# Side-chain preferences of a minibinder against a DinB-like protein

The target is a DinB-like domain-containing protein, and the sequence studied may represent one domain of it.

Target sequence: MVLSELPSSEYNPFYQTYIMALGNVDLMEELKKGKDNFLTLLEQIPEEKLYYAYAEGKWSLAEVLVHVIDTERIFQYRALCIARNDKTPLPGFDQDTYVPYSNADNRSKKSLMEEYKAVRDSTIFLFNSFDEETIKRVGVASGSKMSVRALGFIISGHQAHHIRILRERYLP

Its binding site combines a helical surface running from Pro13 to Ala21, a polar cluster that includes His67, His158 and His162, and charged residues such as Lys58, Asp94, Arg164 and Arg169.

Starting sequence of the 84-residue minibinder: MSKRYSSPSFDAWLDSAIAVVEAHRAHPEESHGLTPNELGETIGEYMFEPYGVPDEVAAEYDRFLDENPDPSYEELIAFLKSFQ

The two are predicted to dock like this:
């Protein structure tokens, strides 16, 4: 299924910039391609650059990586719950408060890359298990309607946004 | 008083851009450290071309962000509403 098939009513406007960061991509192809693209980018980054922040008060590159990984786990959990027809409203989470407790700057590049790969592979297996009815299923997350397919595109768009920031601000 | 820009595509962009800023104002804890100015830059980067935003509007929008490096969410929303 491609992004043009996703109704904007299936996600909160908060995520619109992530969605618009993508072209008319296929959901499963973008999850797989995005994995390989990000791992290739990370491979090229010197270990010492991992702890660089481009300005005071901004995250280090390692903190950005942990943020991407943490956020994908949350989105994957939401997708699982909605896909299983769990109608319980799912809570929001304060992403900015997670990063100080992440211990990201004490992690090696190899450790972070291995964790990212494991999480994205888990996402790919989960979404690949869904049929057409399941990916269209709608639940409630952070007080707003959210579909399984919207979460799949948001995972890719959120990563695409952070890759753009890394290239523009961290890797000039 | 008639609008300078009036089309279904432009109105859709404007409504969507306002909704994005309002959603971020409602959930500042999910900002990823993104200031309202940086959110404005992100909107411009991803949302001008798909909606066919006129070049003059894009230039006026970019000028606003350049002249206002630290706007509130309310100031950004008010600027966007000035096109209504």
């Amino acid at each position: 299924m491609v992004l043009s098939e996703l109704p904007s009513s299936e996600y909160n406007p908060f995520y619109q910039t992530y969605i618009m960061a993508l072209g008319n991509v296929d959901l499963m192809e973008e999850l797989k391609k995005g994995k390989d693209n990000f791992l290739t980018l990370l491979e090229q980054i010197p270990e010492e650059k991992l702890y660089y922040a481009y300005a005071e008060g901004k995250w280090s590159l390692a903190e950005v990586l942990v943020h991407v990984i943490d956020t994908e786990r949350i989105f994957q959990y939401r997708a699982l719950c909605i896909a299983r027809n769990d109608k319980t409203p799912l809570p929001g989470f304060d992403q900015d408060t997670y990063v100080p407790y992440s211990n990201a700057d004490n992690r090696s590049k190899k450790s972070l890359m291995e964790e990212y790969k494991a999480v994205r592979d888990s996402t790919i297996f989960l979404f690949n298990s869904f049929d057409e009815e399941t990916i269209k299923r709608v639940g409630v997350a952070s007080g707003s309607k959210m579909s399984v397919r919207a979460l799949g595109f948001i995972i890719s768009g959120h990563q695409a946004h952070h890759i753009r920031i890394l290239r523009e601000r961290y890797l000039p | 008083m008639s609008k300078r820009y009036s089309s279904p595509s432009f109105d859709a962009w404007l409504d969507s851009a306002i909704a994005v800023v309002e959603a971020h104002r409602a959930h500042p804890e999910e900002s990823h450290g993104l200031t309202p100015n940086e959110l404005g830059e992100t909107i411009g980067e991803y949302m001008f071309e798909p909606y066919g935003v006129p070049d003059e509007v894009a230039a006026e929008y970019d000028r606003f962000l350049d002249e206002n490096p630290d706007p509130s969410y309310e100031e950004l929303i008010a600027f966007l509403k000035s096109f209504q």

The binder presents two helices and the loop between them. The first helix lies against target Pro13, Phe14 and Gln16, the loop reaches the target histidines, and the second helix covers target Thr17, Met20 and Ala21. Each design is made from, and compared with, the best one so far, called the reference. All structures and binding effects described here come from computation, and none has been measured experimentally.

## The loop and its flanking helices

The first design, with aspartate in place of His32 and tyrosine in place of Ile43, is predicted to be damaging. In the reference, binder His32 hydrogen-bonds from the loop to target Tyr18, His67, Gln95 and His162, while Ile43 in the second helix only grazes target Thr17. The variant cannot be placed reliably on the target, and neither swap can be blamed alone.

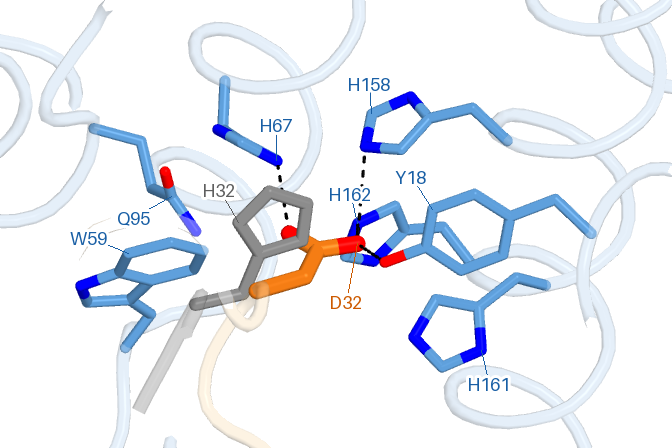
Aspartate (orange) in place of binder His32 (gray), with target residues in blue, including Tyr18, His67, His158 and His162. These views use one predicted model apiece and draw its polar contacts as dashes; the description keeps to bonds found in a majority of the models.

Methionine in place of Pro50 is predicted to be severely damaging. The proline, in the second helix, rests against target Met20, and without it no dependable binding arrangement emerges. Its compact ring may set a local shape that a flexible side chain cannot maintain.

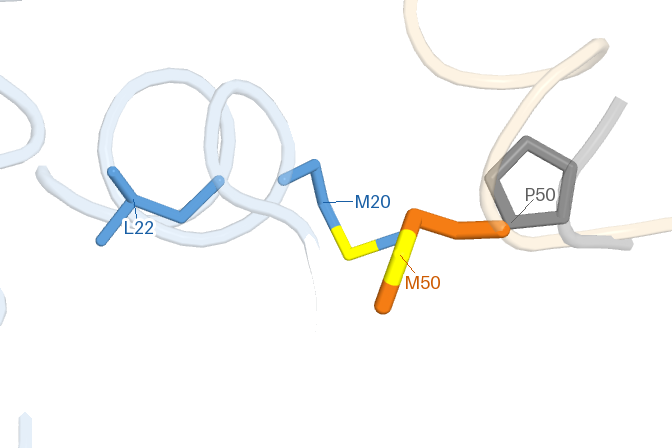
Methionine in place of binder Pro50, overlaid on the reference pose beside target Met20 and Leu22.

Tyrosine in place of Thr42 is predicted to be tolerated, with no real gain. The ring keeps the second helix's contact with target Thr17 and adds target Arg164, but the binder loses salt bridges to target Lys58 and Arg169 and a hydrogen bond to target Asp96. These changes may offset one another.

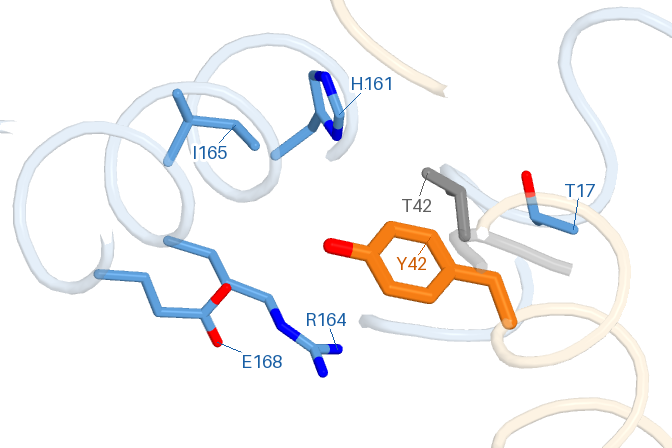
Tyrosine in place of binder Thr42, near target Thr17 and Arg164.

The prediction is also neutral for tryptophan in place of His24, in the first helix. Both rings lie against target Phe14, and tryptophan adds a hydrogen bond to that residue's backbone without evident benefit.

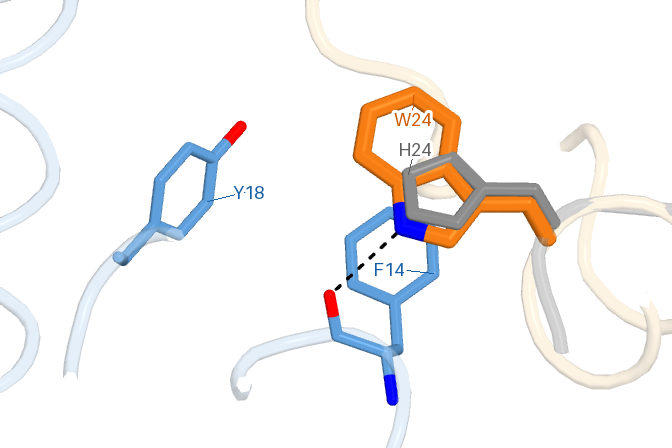
Tryptophan in place of binder His24, with target Phe14 and Tyr18.

Combining methionine in place of His24 with phenylalanine in place of Thr42 is predicted to be strongly damaging. The original residues touch target Phe14 and Thr17, respectively, whereas the variant has no trustworthy pose. Since each position has accepted another large side chain, bulk alone is a poor explanation.

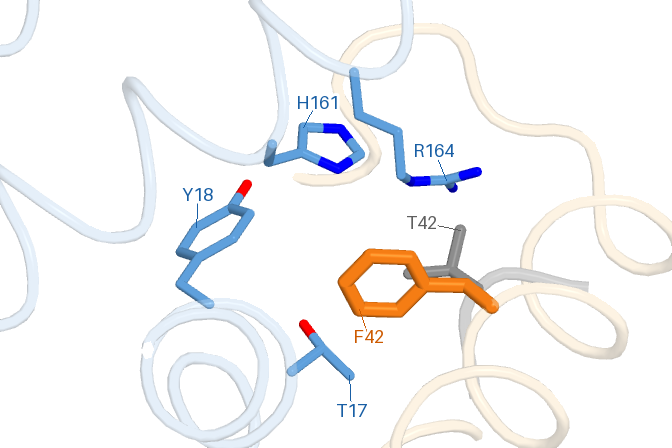
Phenylalanine in place of binder Thr42, among target Thr17, Tyr18, His161 and Arg164.

A design with tyrosine in place of Ala23 and valine in place of Tyr46 is predicted to be highly damaging. Binder Ala23 fits against target Pro13 and Phe14, and binder Tyr46 spans target Thr17, Met20, Ala21 and Arg164. Crowding at the first helix or valine's poor helix-forming tendency in the second could contribute, but the modelled complex is too uncertain to tell.

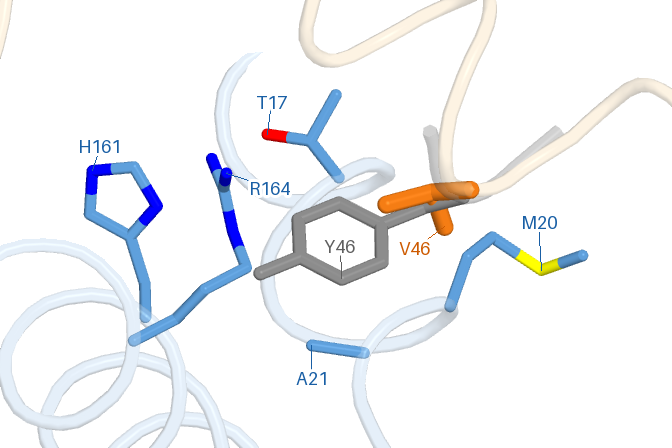
Valine in place of binder Tyr46, overlaid on the reference pose near target Thr17, Met20, Ala21 and Arg164.

Aspartate in place of His32, now paired with leucine in place of Tyr46, is predicted to be advantageous. Binder Asp32 keeps the hydrogen bonds to target Tyr18, His67 and His162 and exchanges target Gln95 for His158; a compact carboxylate plausibly suits this cluster of potential donors. Binder Leu46 retains only target Thr17 and Ala21. Elsewhere, binder Leu34 gains contact with target His161, while some packing against target Met20 and the bond to target Asp96 disappear. Because Asp32 also appears in the unfavorable first design, the credit belongs to the pair. This design replaces the starting sequence as the reference.

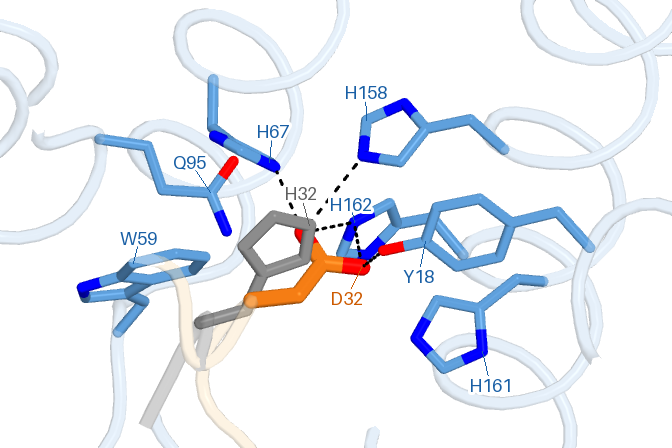
Aspartate in place of binder His32, surrounded by target Tyr18, His67, Gln95, His158 and His162.

## The helical faces opposite target Gln16 and Arg164

Histidine in place of Ser16 is predicted to be damaging. This first-helix serine just brushes target Gln16, and histidine finds no consistent partner. Although the loop gains contacts with target Gln95 and Asp96, binder Glu30 approaches the like-charged target Asp94 and binder Glu45 stops packing against target Arg164, so the cost may be indirect.

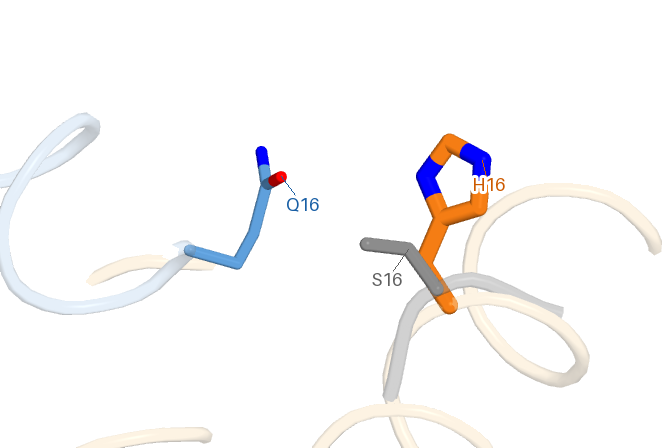
Histidine in place of binder Ser16, opposite target Gln16.

With leucine in place of Val20 and aspartate in place of Glu45, the predicted effect is severely damaging. In the reference, binder Val20 touches target Gln16, and binder Glu45 forms a salt bridge with target Arg164, close to target Glu168. No credible pose remains to show whether the larger hydrophobic group, the shorter acid or both are responsible.

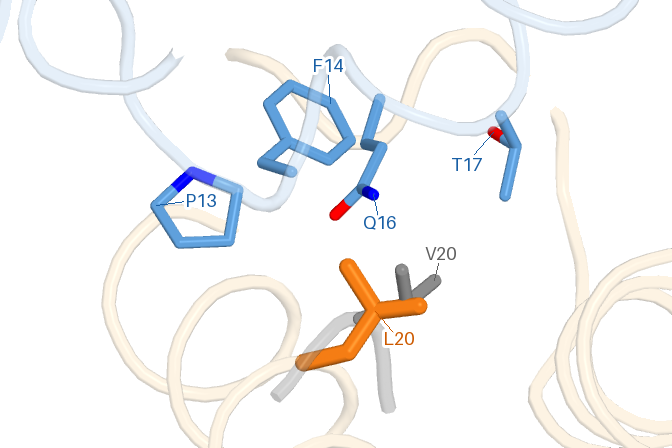
Leucine in place of binder Val20, near target Pro13, Phe14, Gln16 and Thr17.

Aspartate in place of Thr42 is predicted to be tolerated. It trades packing against target Thr17 for a salt bridge to target Arg164, apparently an even exchange, and is not carried forward.

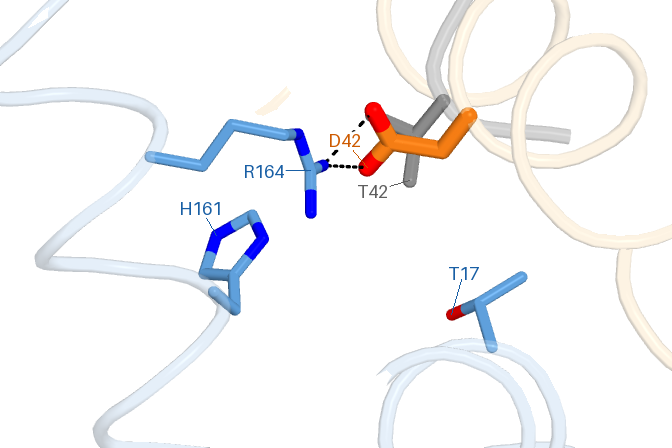
Aspartate in place of binder Thr42, with target Thr17, His161 and Arg164.

## The loop's polar network and nearby charges

Together, asparagine in place of Asp32 and aspartate in place of Glu38 are predicted to be strongly damaging. The neutral amide keeps hydrogen bonds to target Tyr18 and His67 but loses those to target His158 and His162, although its backbone bonds to target Asp96. In the second helix, the shortened acid pairs with target Arg169 instead of Lys58. Charge at position 32 may matter, but this design does not isolate it.

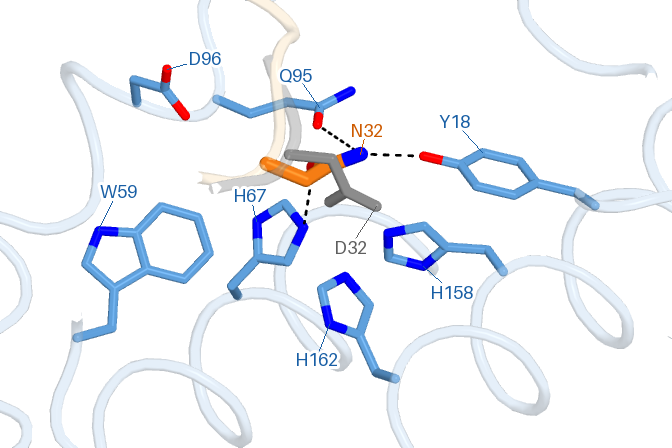
Asparagine in place of binder Asp32, among target Tyr18, His67, Asp96, His158 and His162.

Aspartate in place of Glu30, combined with lysine in place of Leu46, is predicted to be damaging. In the loop, Asp30 keeps target Phe14, leaves target Phe93 and bonds to target Gln95, but sits near the negative target Asp94. Binder Lys46 loses target Thr17 and brings a positive charge close to target Arg164. Either repulsion could outweigh the contacts gained.

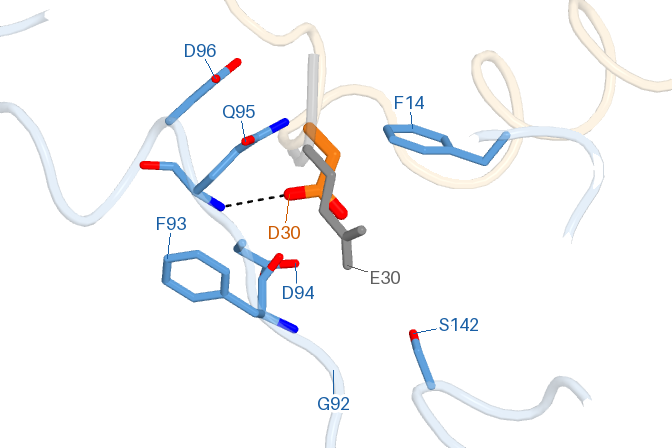
Aspartate in place of binder Glu30, near target Phe14, Phe93, Asp94 and Gln95.

For asparagine in place of Gly33, the predicted effect is advantageous. Glycine offers only a backbone hydrogen bond to target Lys58. Asparagine preserves it, bonds to the backbone of target Gly57 and Trp59, and lies against target Lys58 and Trp59. Binder Tyr51 also regains target Met20, while binder Asp32 loses its bond to target His162. The short amide appears to fasten the binder's loop to a target loop, and this design becomes the reference.

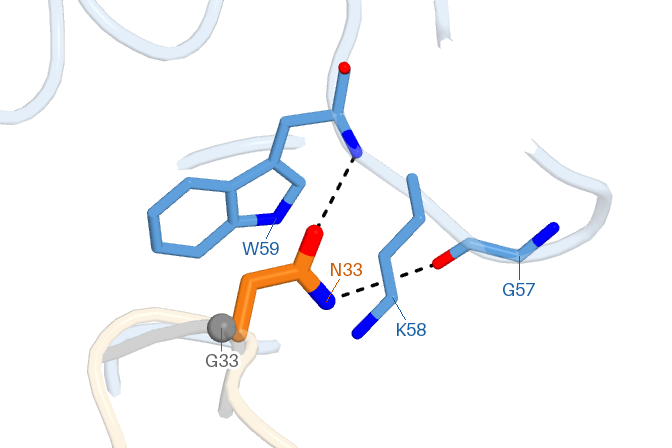
Asparagine in place of binder Gly33, beside target Gly57, Lys58 and Trp59.

Glutamine in place of Glu30 and glutamate in place of Leu34 are predicted to be tolerated as a pair, leaving the reference unchanged. Binder Gln30 still touches target Phe14 but lacks the bonds to target Gln95 and Ser142, and binder Glu34 only skims target His161, where leucine packs. The contacts do not explain why these losses cost so little.

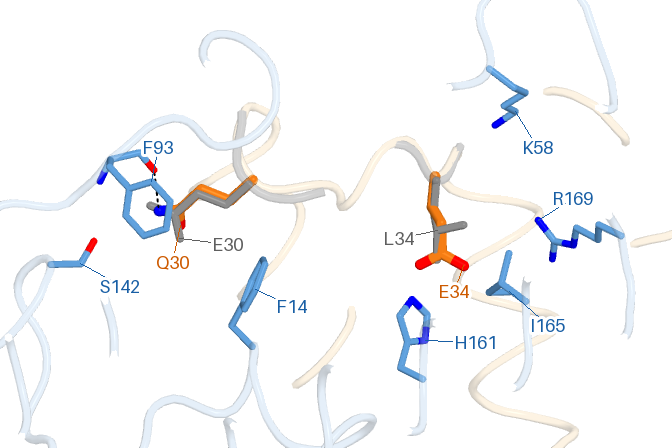
Glutamine in place of binder Glu30 and glutamate in place of binder Leu34, with target Phe14, Lys58, Ser142 and His161.

Little change is predicted for aspartate in place of Glu29, a tolerated swap that is not retained. This loop position still touches target Asp94, now with the like charges close together, and keeps its main-chain bond to target Gln95. That bond needs no particular side chain, which may explain the tolerance.

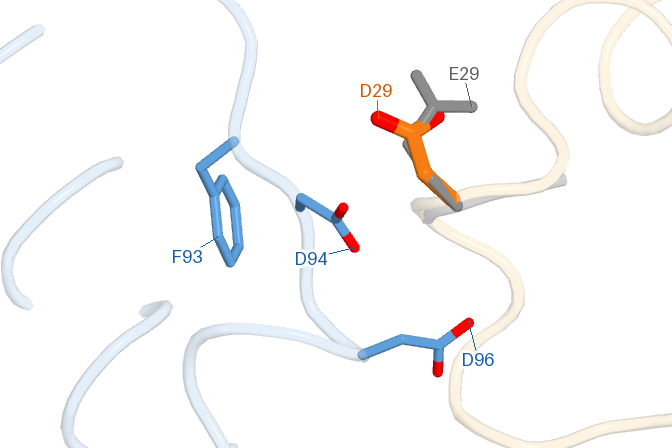
Aspartate in place of binder Glu29, near target Phe93, Asp94 and Asp96.

Glutamine in place of Asn33 is predicted to be severely damaging. The contacts with target Gly57, Lys58 and Trp59 give way to a glancing touch on target Phe14, and binder Asp32 bonds to target His162 while losing target Tyr18. Since the amide group is the same, one extra methylene seems enough to spoil the fit.

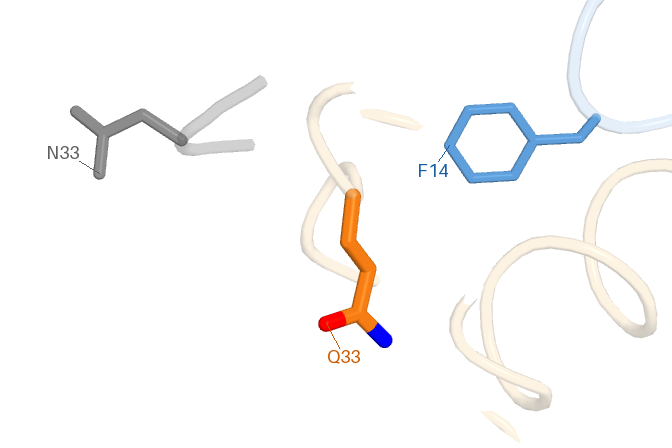
Glutamine in place of binder Asn33, with the reference binder overlaid on the new pose near target Phe14.

A design with phenylalanine in place of Glu38 is predicted to be highly damaging. The glutamate hydrogen-bonds to target Tyr54 and forms salt bridges with target Lys58 and Arg169, whereas the ring merely leans on target Ile165. The loop finds some new partners, but binder Asn33 loses its bonds to target Gly57 and Lys58. Nonpolar packing seems a poor substitute for an acid between two positive charges.

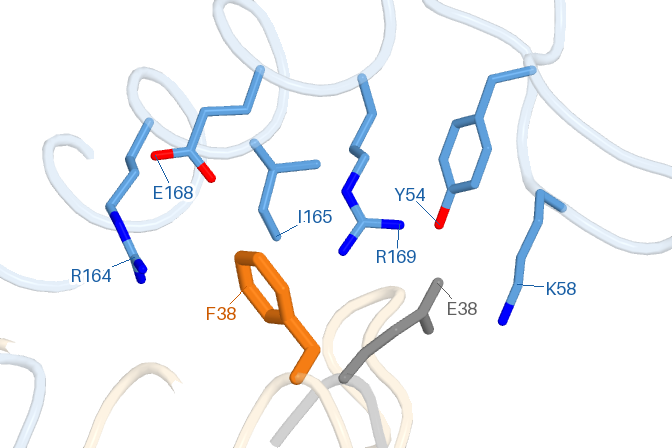
Phenylalanine in place of binder Glu38, among target Tyr54, Lys58, Ile165 and Arg169.

## The interface as a whole

The best design carries aspartate in place of His32, asparagine in place of Gly33 and leucine in place of Tyr46. It is predicted to be far better than the starting binder, and its interface is modelled with confidence.

Final sequence: MSKRYSSPSFDAWLDSAIAVVEAHRAHPEESDNLTPNELGETIGELMFEPYGVPDEVAAEYDRFLDENPDPSYEELIAFLKSFQ

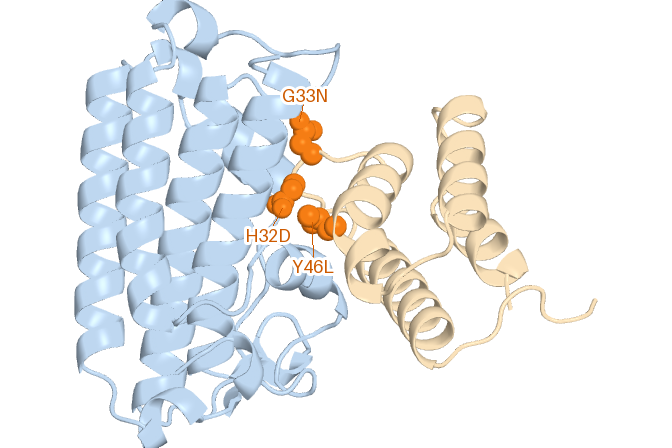
The whole final complex, with the target pale blue, the binder pale orange and the side chains that differ from the start as orange spheres.

The predictions favor a binder loop with short polar side chains: asparagine at position 33 against target Gly57 to Trp59, and aspartate at 32 facing target Tyr18 and the histidine cluster. The aspartate's benefit is seen only together with leucine at 46, which covers target Thr17 and Ala21. They also favor keeping glutamate at 38 between target Lys58 and Arg169, and proline at 50 against target Met20. Paired swaps give weaker support for retaining binder Val20, Ala23 and Glu45.

Binder positions 24, 29, 30, 34 and 42 accept certain replacements without predicted gain. The swaps to avoid are glutamine at 33, phenylalanine at 38, methionine at 50 and histidine at 16, and possibly lysine at 46, next to target Arg164. Throughout, the predictions appear to reward matching length and charge more than added bulk.